# An antibody Fv against a bacterial TfoX N-terminal domain-containing protein

Target sequence: MAYSENIAQRIRSSLEHLANVEEKKMFGSLAFMVNGKMCLTAGPKRMMCRIDPKLHEQEVRKIGCSTVVMRGRNYKGYIHVQEENLKQENDFEHWIELALDFNEQLTSKGK

Starting Fv: VH: QVQLVQSGAEVKKPGASVKVSCKAFGYTFTNHYIHWVRQAPGQGLEWVGWINPYSGKTNYAQKFQGRVTMTRDTSISTAYMELSRLRSDDTAVYYCARFSETRRGLDIWGQGTMVTVSS VL: DIQMTQSPSSVSASVGDRVTIACRASESIYKYLNWYQQRPGKAPQLLIYAASKLRSGVPSRFSGSGSGTDFTLTINSLQPEDFATYYCQQSRNKESTFGGGTKLEIK

Co-folded model of the target and the binder:
Amino acid sequence: MAYSENIAQRIRSSLEHLANVEEKKMFGSLAFMVNGKMCLTAGPKRMMCRIDPKLHEQEVRKIGCSTVVMRGRNYKGYIHVQEENLKQENDFEHWIELALDFNEQLTSKGK
Amino acid sequence: QVQLVQSGAEVKKPGASVKVSCKAFGYTFTNHYIHWVRQAPGQGLEWVGWINPYSGKTNYAQKFQGRVTMTRDTSISTAYMELSRLRSDDTAVYYCARFSETRRGLDIWGQGTMVTVSS
Amino acid sequence: DIQMTQSPSSVSASVGDRVTIACRASESIYKYLNWYQQRPGKAPQLLIYAASKLRSGVPSRFSGSGSGTDFTLTINSLQPEDFATYYCQQSRNKESTFGGGTKLEIK
């Protein structure tokens, strides 16, 4: 399984204002590491967003969204968003902003 | 605390070069672009360019292409801007500023470095 | 290049007044518009980002609005410490373009 190059390029373009971004290939996905922390991934037909866990329940109710489940365990703050529900630029920007807001919290701790 | 501290004022003759330093404190230097902005006496803000301190990549305003070089030394968390072939209209306060990823704005500014170009 | 047009270039107002400053972009910048305050002899300070979001510690009498190409900064109940020059700045593309500034004089 290969990740969507379209999703990957959209994420890459939305992160070009950031200094420390690394892409890491994973099984079936491309992870975008921002300031050393996982932020977003491009999957085959969806994007994964790492957001503030306090916002999970309200955000996961949006159409095309689901909680990340690994080995039967739900991961609060990790949301899959289907590609077809990212067509509108405002919808895409919403998820990017939530992911970057949480990433800032993770990378600014101790200050 | 998060801050940027710049090198001191410079007086230069036309044709010379100047190199201004900008040392970062209180945050991970390589996580944020550093922008350089200048302000001539009584004038507005003029963007000079930026450097990505993680990669070393730069982008300069067209007006400064060929005369400006931005570098950094990650081991001492310091950015540099060098402006060559100085002329009197380069007299300005030169600021460095940190780009905030979530605000998309310059959220921390250095104190400024006055560069005076006179014969 | 995105050009930013700021008006008026200066304004005089009394303490307690409501002041509005306009900024127009030559093409859409969505919501990526910032406002800076610069007091005499000091570096600029980020006041408002993303068109309408106040930076932490900024008094609530400041507000920003707009999207696309037309943006405003409003100061309600002007205070003596608000004497400064205000700049808008687009942050949509790779170059940071500033407006020409608005000098606010308090009488």

The starting design straddled the target's Glu16–Asn20 loop and reached Glu22, Asn35 and an acidic helix bearing Glu97 and Glu104. The heavy chain (HC) made most of the contacts, with the light chain (LC) at the edge. Binder residues carry an HC or LC prefix, unprefixed residues belong to the target, and numbering is sequential along each chain. Every structure and binding outcome here was computed rather than measured. Each variant was built on the best design so far, called the reference, and compared with it.

## CDR-H3 and CDR-L1

HC F99T in the binder strengthened predicted binding to the target. The phenyl ring had rested against His17, whereas threonine only grazed it, and LC Tyr30 gained contact with Glu89. The smaller side chain may have let the Fv settle differently. This variant became the reference.

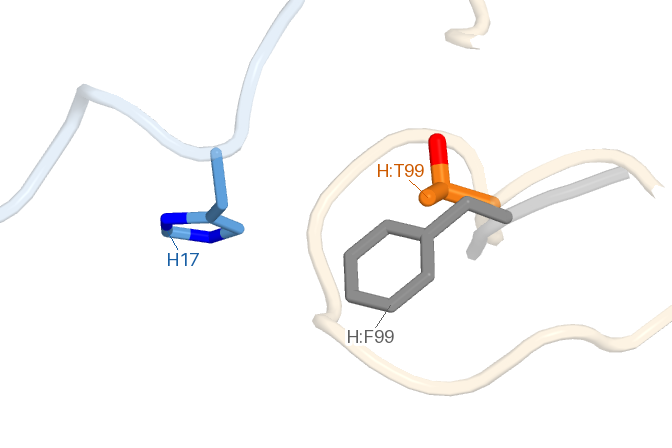
HC F99T beside His17, with the old side chain gray, the new one orange and target residues blue. Each close-up shows one of several predicted models, with close polar atoms joined by dashes; the text follows the consensus of the predictions, so the two can differ.

In silico, the affinity of the HC R104H and LC K31Y variant declined sharply relative to the reference. HC Arg104 had lain against His17, and LC Lys31 had brushed Glu93 and Glu97. The variant could not be placed reliably on the target, so its contacts were unknown. Removing two positive charges near an acidic surface was a plausible cause.

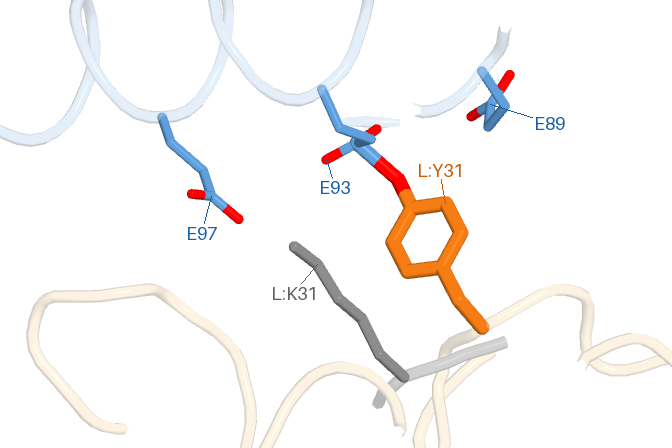
LC K31Y with Glu89, Glu93 and Glu97.

The binder bearing HC E101I and HC T102S was predicted to outperform the reference. HC Glu101 had hydrogen-bonded to Asn35 and Thr107; isoleucine instead lay against Leu18 and Glu104, its backbone bonding to His17. HC Ser102 preserved threonine's Leu100 contact and Glu104 hydrogen bond, and also reached Asp101. Trading a carboxylate for hydrocarbon between a leucine and a glutamate probably helped, although neither edit was tested alone. Both were carried forward.

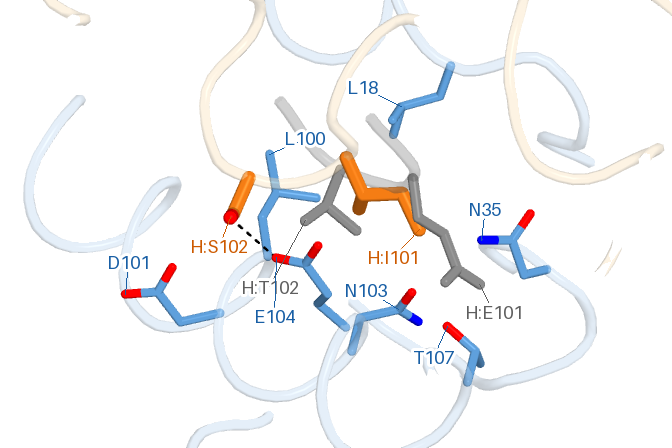
HC E101I and HC T102S among Leu18, Asn35, Leu100, Asp101, Glu104 and Thr107.

## The heavy-chain loops around His17 and Ala19

HC G26S with HC Y54V was a probable impairment to modelled binding. HC position 26 had no lasting contact with either side chain. HC Val54 still met Ala19 and Asn20 but lacked the hydroxyl that had bonded to Glu22, making the lost tyrosine the likelier cause.

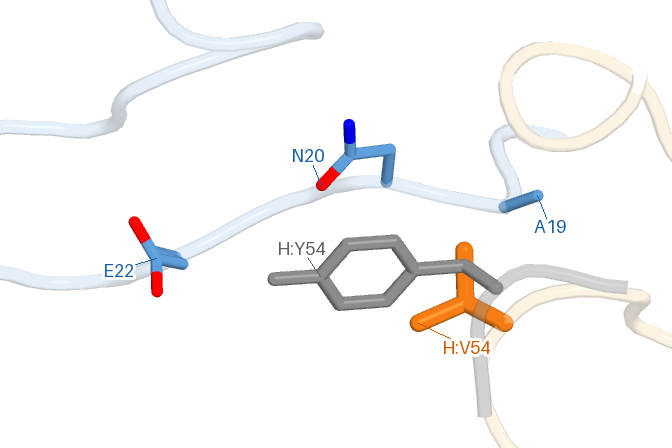
HC Y54V with Ala19, Asn20 and Glu22.

Following HC T30V and HC T99N, predicted affinity stayed near that of the reference. HC position 30 skimmed Ala19 and Asn20 before and after. HC Asn99 exchanged packing against His17 for a hydrogen bond to its backbone, apparently an even trade. Neither edit was kept.

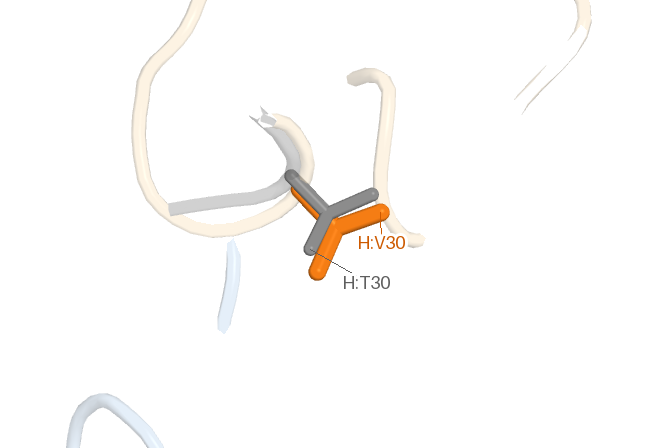
HC T30V, with no target residue near enough to draw.

HC S102K and HC R104F brought computed binding down against the reference. Lysine formed a salt bridge with Asp101 but gave up serine's Leu100 contact and Glu104 hydrogen bond. Phenylalanine stayed against His17 but lost arginine's hydrogen bond to the Ser14 backbone. The new ion pair seemingly could not repay those losses.

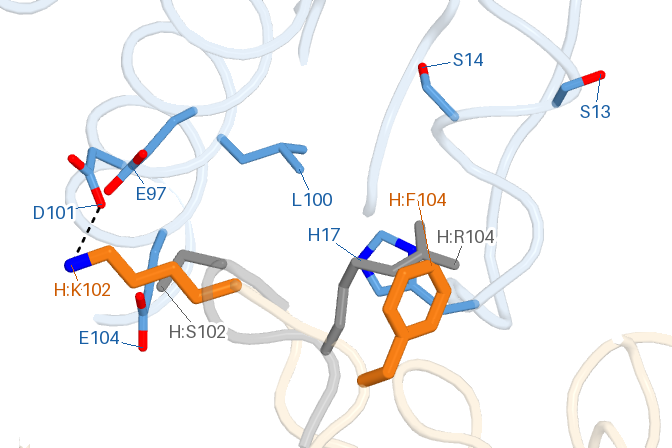
HC S102K and HC R104F with Ser14, His17, Leu100, Asp101 and Glu104.

HC Y33I and HC R103K together strengthened predicted binding. HC Ile33 covered His17, Leu18 and Ala19 as tyrosine had, and HC Lys103, like arginine, only brushed Glu104. The contacts did not explain the gain or show which edit supplied it. Both entered the reference.

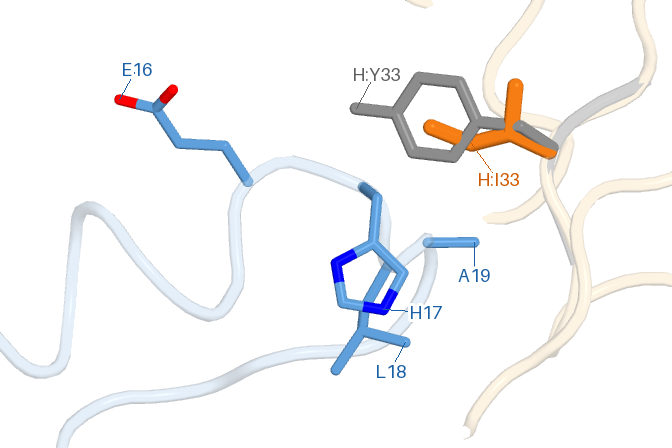
HC Y33I beside Glu16, His17, Leu18 and Ala19.

In silico, the affinity of the HC Y54H and HC I101L variant declined. Histidine hydrogen-bonded to Asn20 but no longer reached Glu22. Leucine kept isoleucine's partners, yet the hydrogen bonds from HC Ser102 to Glu104 and from HC Asn31 to Asn20 disappeared. Either the shorter ring or the altered branching may have disturbed its neighbours.

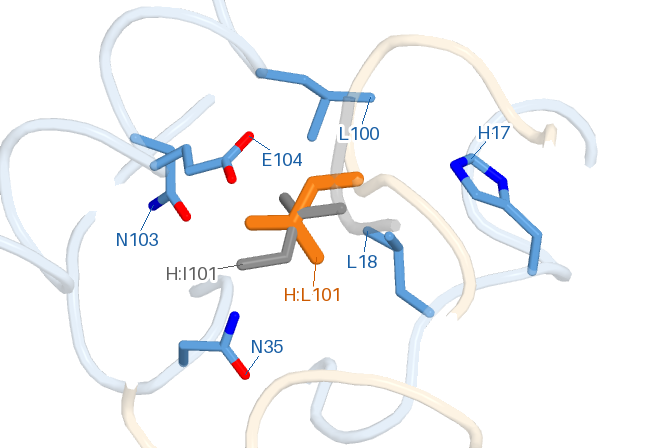
HC I101L with His17, Leu18, Leu100 and Glu104.

The binder bearing HC Y54A and HC S100Y was predicted to underperform the reference by a wide margin. Alanine lost Glu22 and scarcely reached Ala19 and Asn20. HC Tyr100 pressed against Glu104, which serine had only grazed, while HC Thr99 lost its packing against His17. Stripping one patch and crowding another could both have contributed.

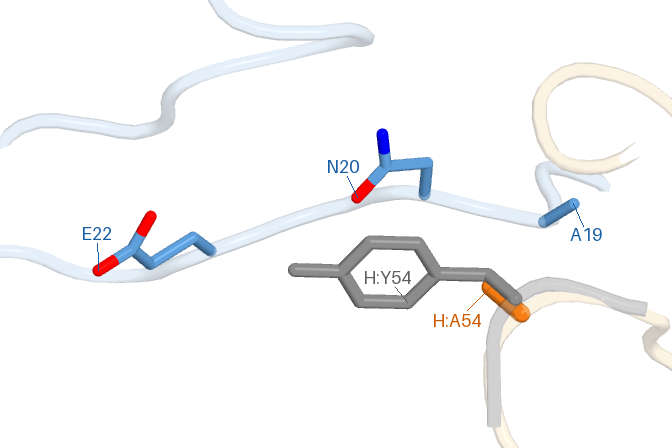
HC Y54A with Ala19, Asn20 and Glu22.

## Along the acidic helix

LC Y30G with LC R55Q was a probable wash for computed binding. Glycine lost tyrosine's contact with Glu89, and LC position 55 made no stable contact in either form. Hydrogen bonds to Asn20 and Glu22 also lapsed, perhaps offset as LC Lys31 met Glu93 and the HC Ser102 backbone bonded to Glu104. The reference stood.

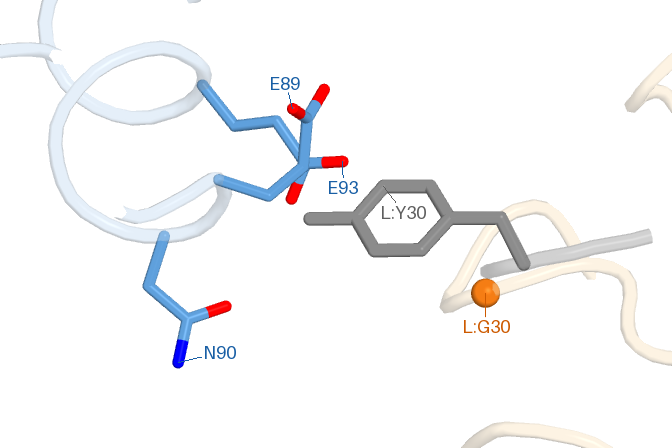
LC Y30G with Glu89, Asn90 and Glu93.

Following HC I101N and HC K103N, predicted affinity decreased. HC Asn101 retained the His17 and Leu18 contacts but left Glu104, and HC Asn103 lost lysine's faint touch there. HC Ser102 also lost its Leu100 packing and Glu104 hydrogen bond. A polar amide beside Leu18 may have seated the loop less well, though a positive charge vanished too.

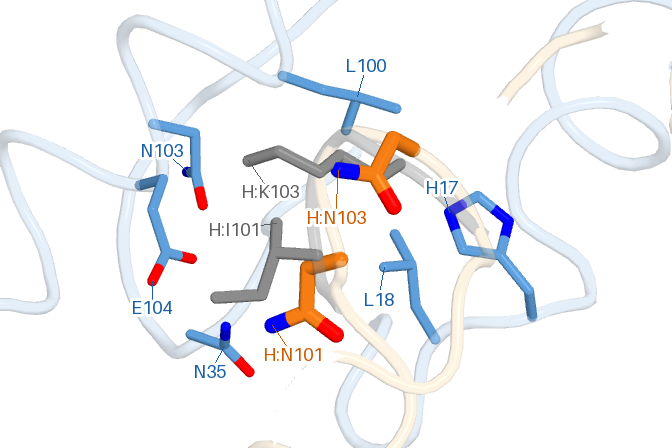
HC I101N and HC K103N with His17, Leu18, Leu100 and Glu104.

HC P53L and HC S102K sent modelled binding far below that of the reference. Proline's light contact with Ala19 disappeared, and lysine again traded Leu100 and Glu104 for a salt bridge to Asp101. HC Ile101 also came away from Glu104. Proline restricts the backbone, so its removal may additionally have loosened CDR-H2.

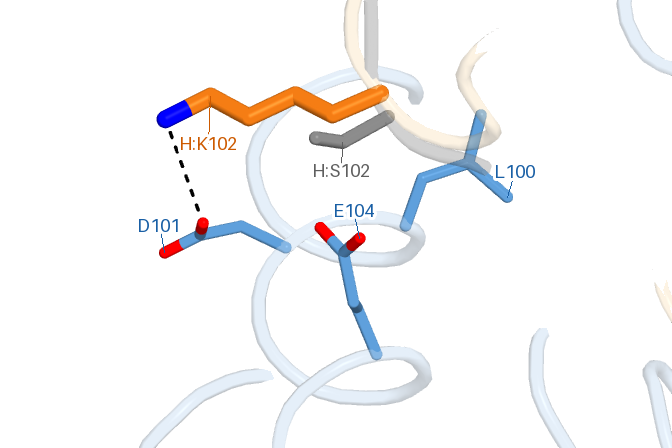
HC S102K with Leu100, Asp101 and Glu104.

## The rim and the CDR-H3 loop

HC H32Y left predicted binding much as it was. Histidine had skimmed Ala19, whereas tyrosine hydrogen-bonded to Glu104, as HC Ser100 now did too. HC Asn31 exchanged its Asn20 hydrogen bond for a backbone bond to Asn35. The added polar contacts may only have repaid the cost of displacing water, and the edit was not kept.

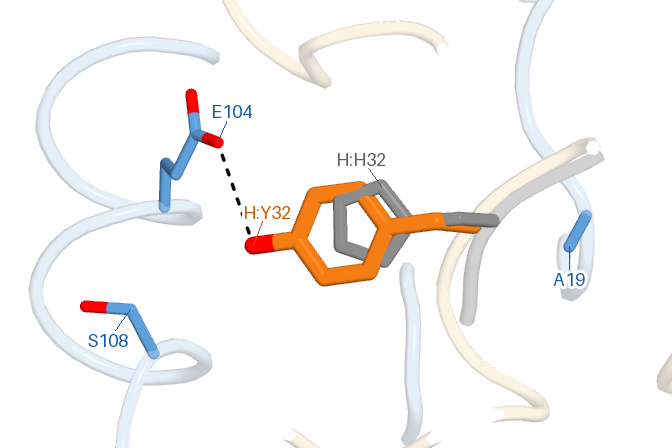
HC H32Y with Ala19, Glu104 and Ser108.

In silico, the affinity of the HC T28I and LC Y30G variant was on par with the reference. HC position 28 shifted its glancing contact from Lys111 to Thr107 and Gly110, and glycine again gave up Glu89. Both positions appeared peripheral, and neither edit was retained.

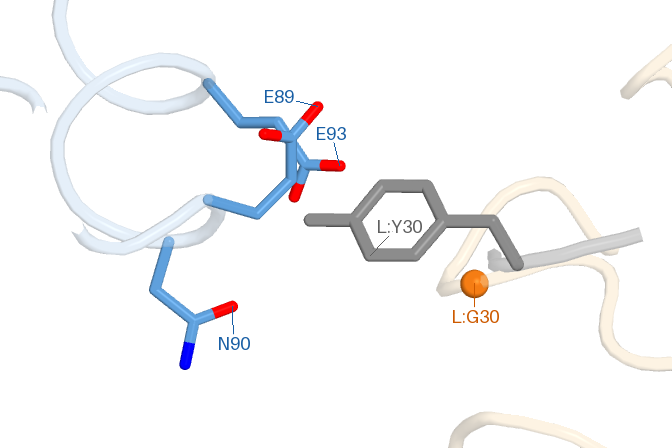
LC Y30G beside Glu89, Asn90 and Glu93.

The binder bearing HC T99I was predicted to perform like the reference, which stayed in place. Isoleucine touched His17 more lightly than threonine had in the reference, and the HC Ser102 backbone gained a bond to Glu104. Alongside the phenylalanine and asparagine results, this suggested that modest size mattered more than polarity at HC position 99.

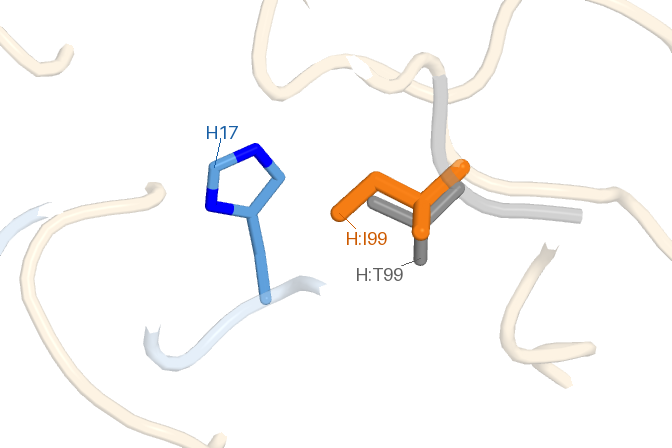
HC T99I beside His17.

HC S100L with HC S102V was a probable impairment to predicted binding. HC Leu100 lost serine's faint contacts with His17 and Glu104. HC Val102 lay against the target's Leu100 and Glu104 and bonded through its backbone to His17, but had no hydroxyl for Glu104. HC Thr99 also lost its packing against His17. The missing hydroxyl, the added bulk or both could have been responsible.

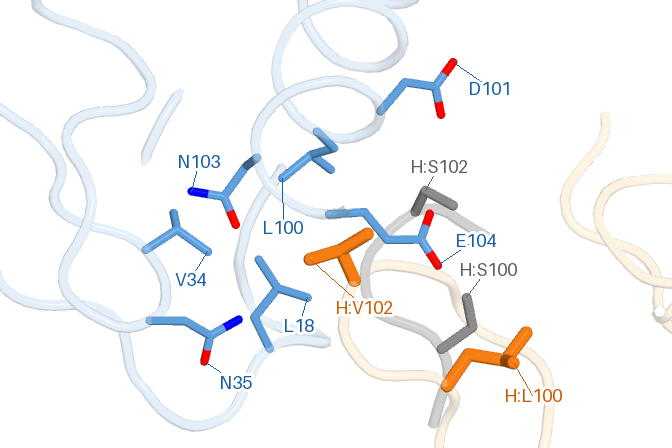
HC S100L and HC S102V with the target's Leu18, Leu100, Asp101 and Glu104.

## The interface as a whole

The best design carried HC Y33I, HC F99T, HC E101I, HC T102S and HC R103K. Its interface was modelled with confidence, and its predicted binding was far better than that of the starting Fv.

Final Fv: VH: QVQLVQSGAEVKKPGASVKVSCKAFGYTFTNHIIHWVRQAPGQGLEWVGWINPYSGKTNYAQKFQGRVTMTRDTSISTAYMELSRLRSDDTAVYYCARTSISKRGLDIWGQGTMVTVSS VL: DIQMTQSPSSVSASVGDRVTIACRASESIYKYLNWYQQRPGKAPQLLIYAASKLRSGVPSRFSGSGSGTDFTLTINSLQPEDFATYYCQQSRNKESTFGGGTKLEIK

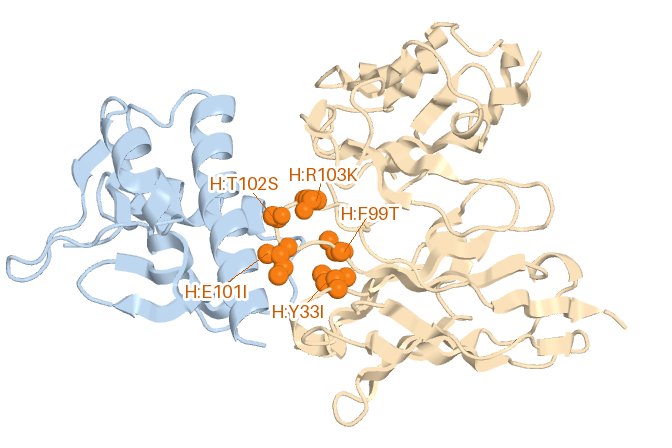
The whole final complex, with the target pale blue, the binder pale orange and side chains that differ from the start as orange spheres.

The predictions favored a heavy chain that held both the His17–Asn20 loop and the acidic helix. Between them, the preferred pairing was a branched hydrophobe, HC Ile101, against Leu18 and a small hydroxyl residue, HC Ser102, bonding to Glu104. Variants recorded as losing that hydrogen bond all fared worse. Along the loop, the models favored aliphatic HC Ile33 over His17 to Ala19, a residue smaller than phenylalanine at HC position 99, and the long aromatic HC Tyr54 spanning Ala19, Asn20 and Glu22. That tyrosine's Glu22 hydrogen bond once lapsed without penalty, so its packing probably mattered too. HC Asn52, never edited, bonded to the Ala19 backbone, while HC Arg104 against His17 and LC Lys53 paired with Glu97 supplied positive charge.

The predictions disfavored variants that shortened HC Tyr54, replaced HC Pro53 or HC Arg104, enlarged HC Ser100, put asparagine or leucine at HC position 101, or put lysine or valine at HC position 102. Each of these came with a second edit, so individual blame remained an inference. Rim positions tolerated change, and an added salt bridge or hydrogen bond was no guarantee of better predicted binding.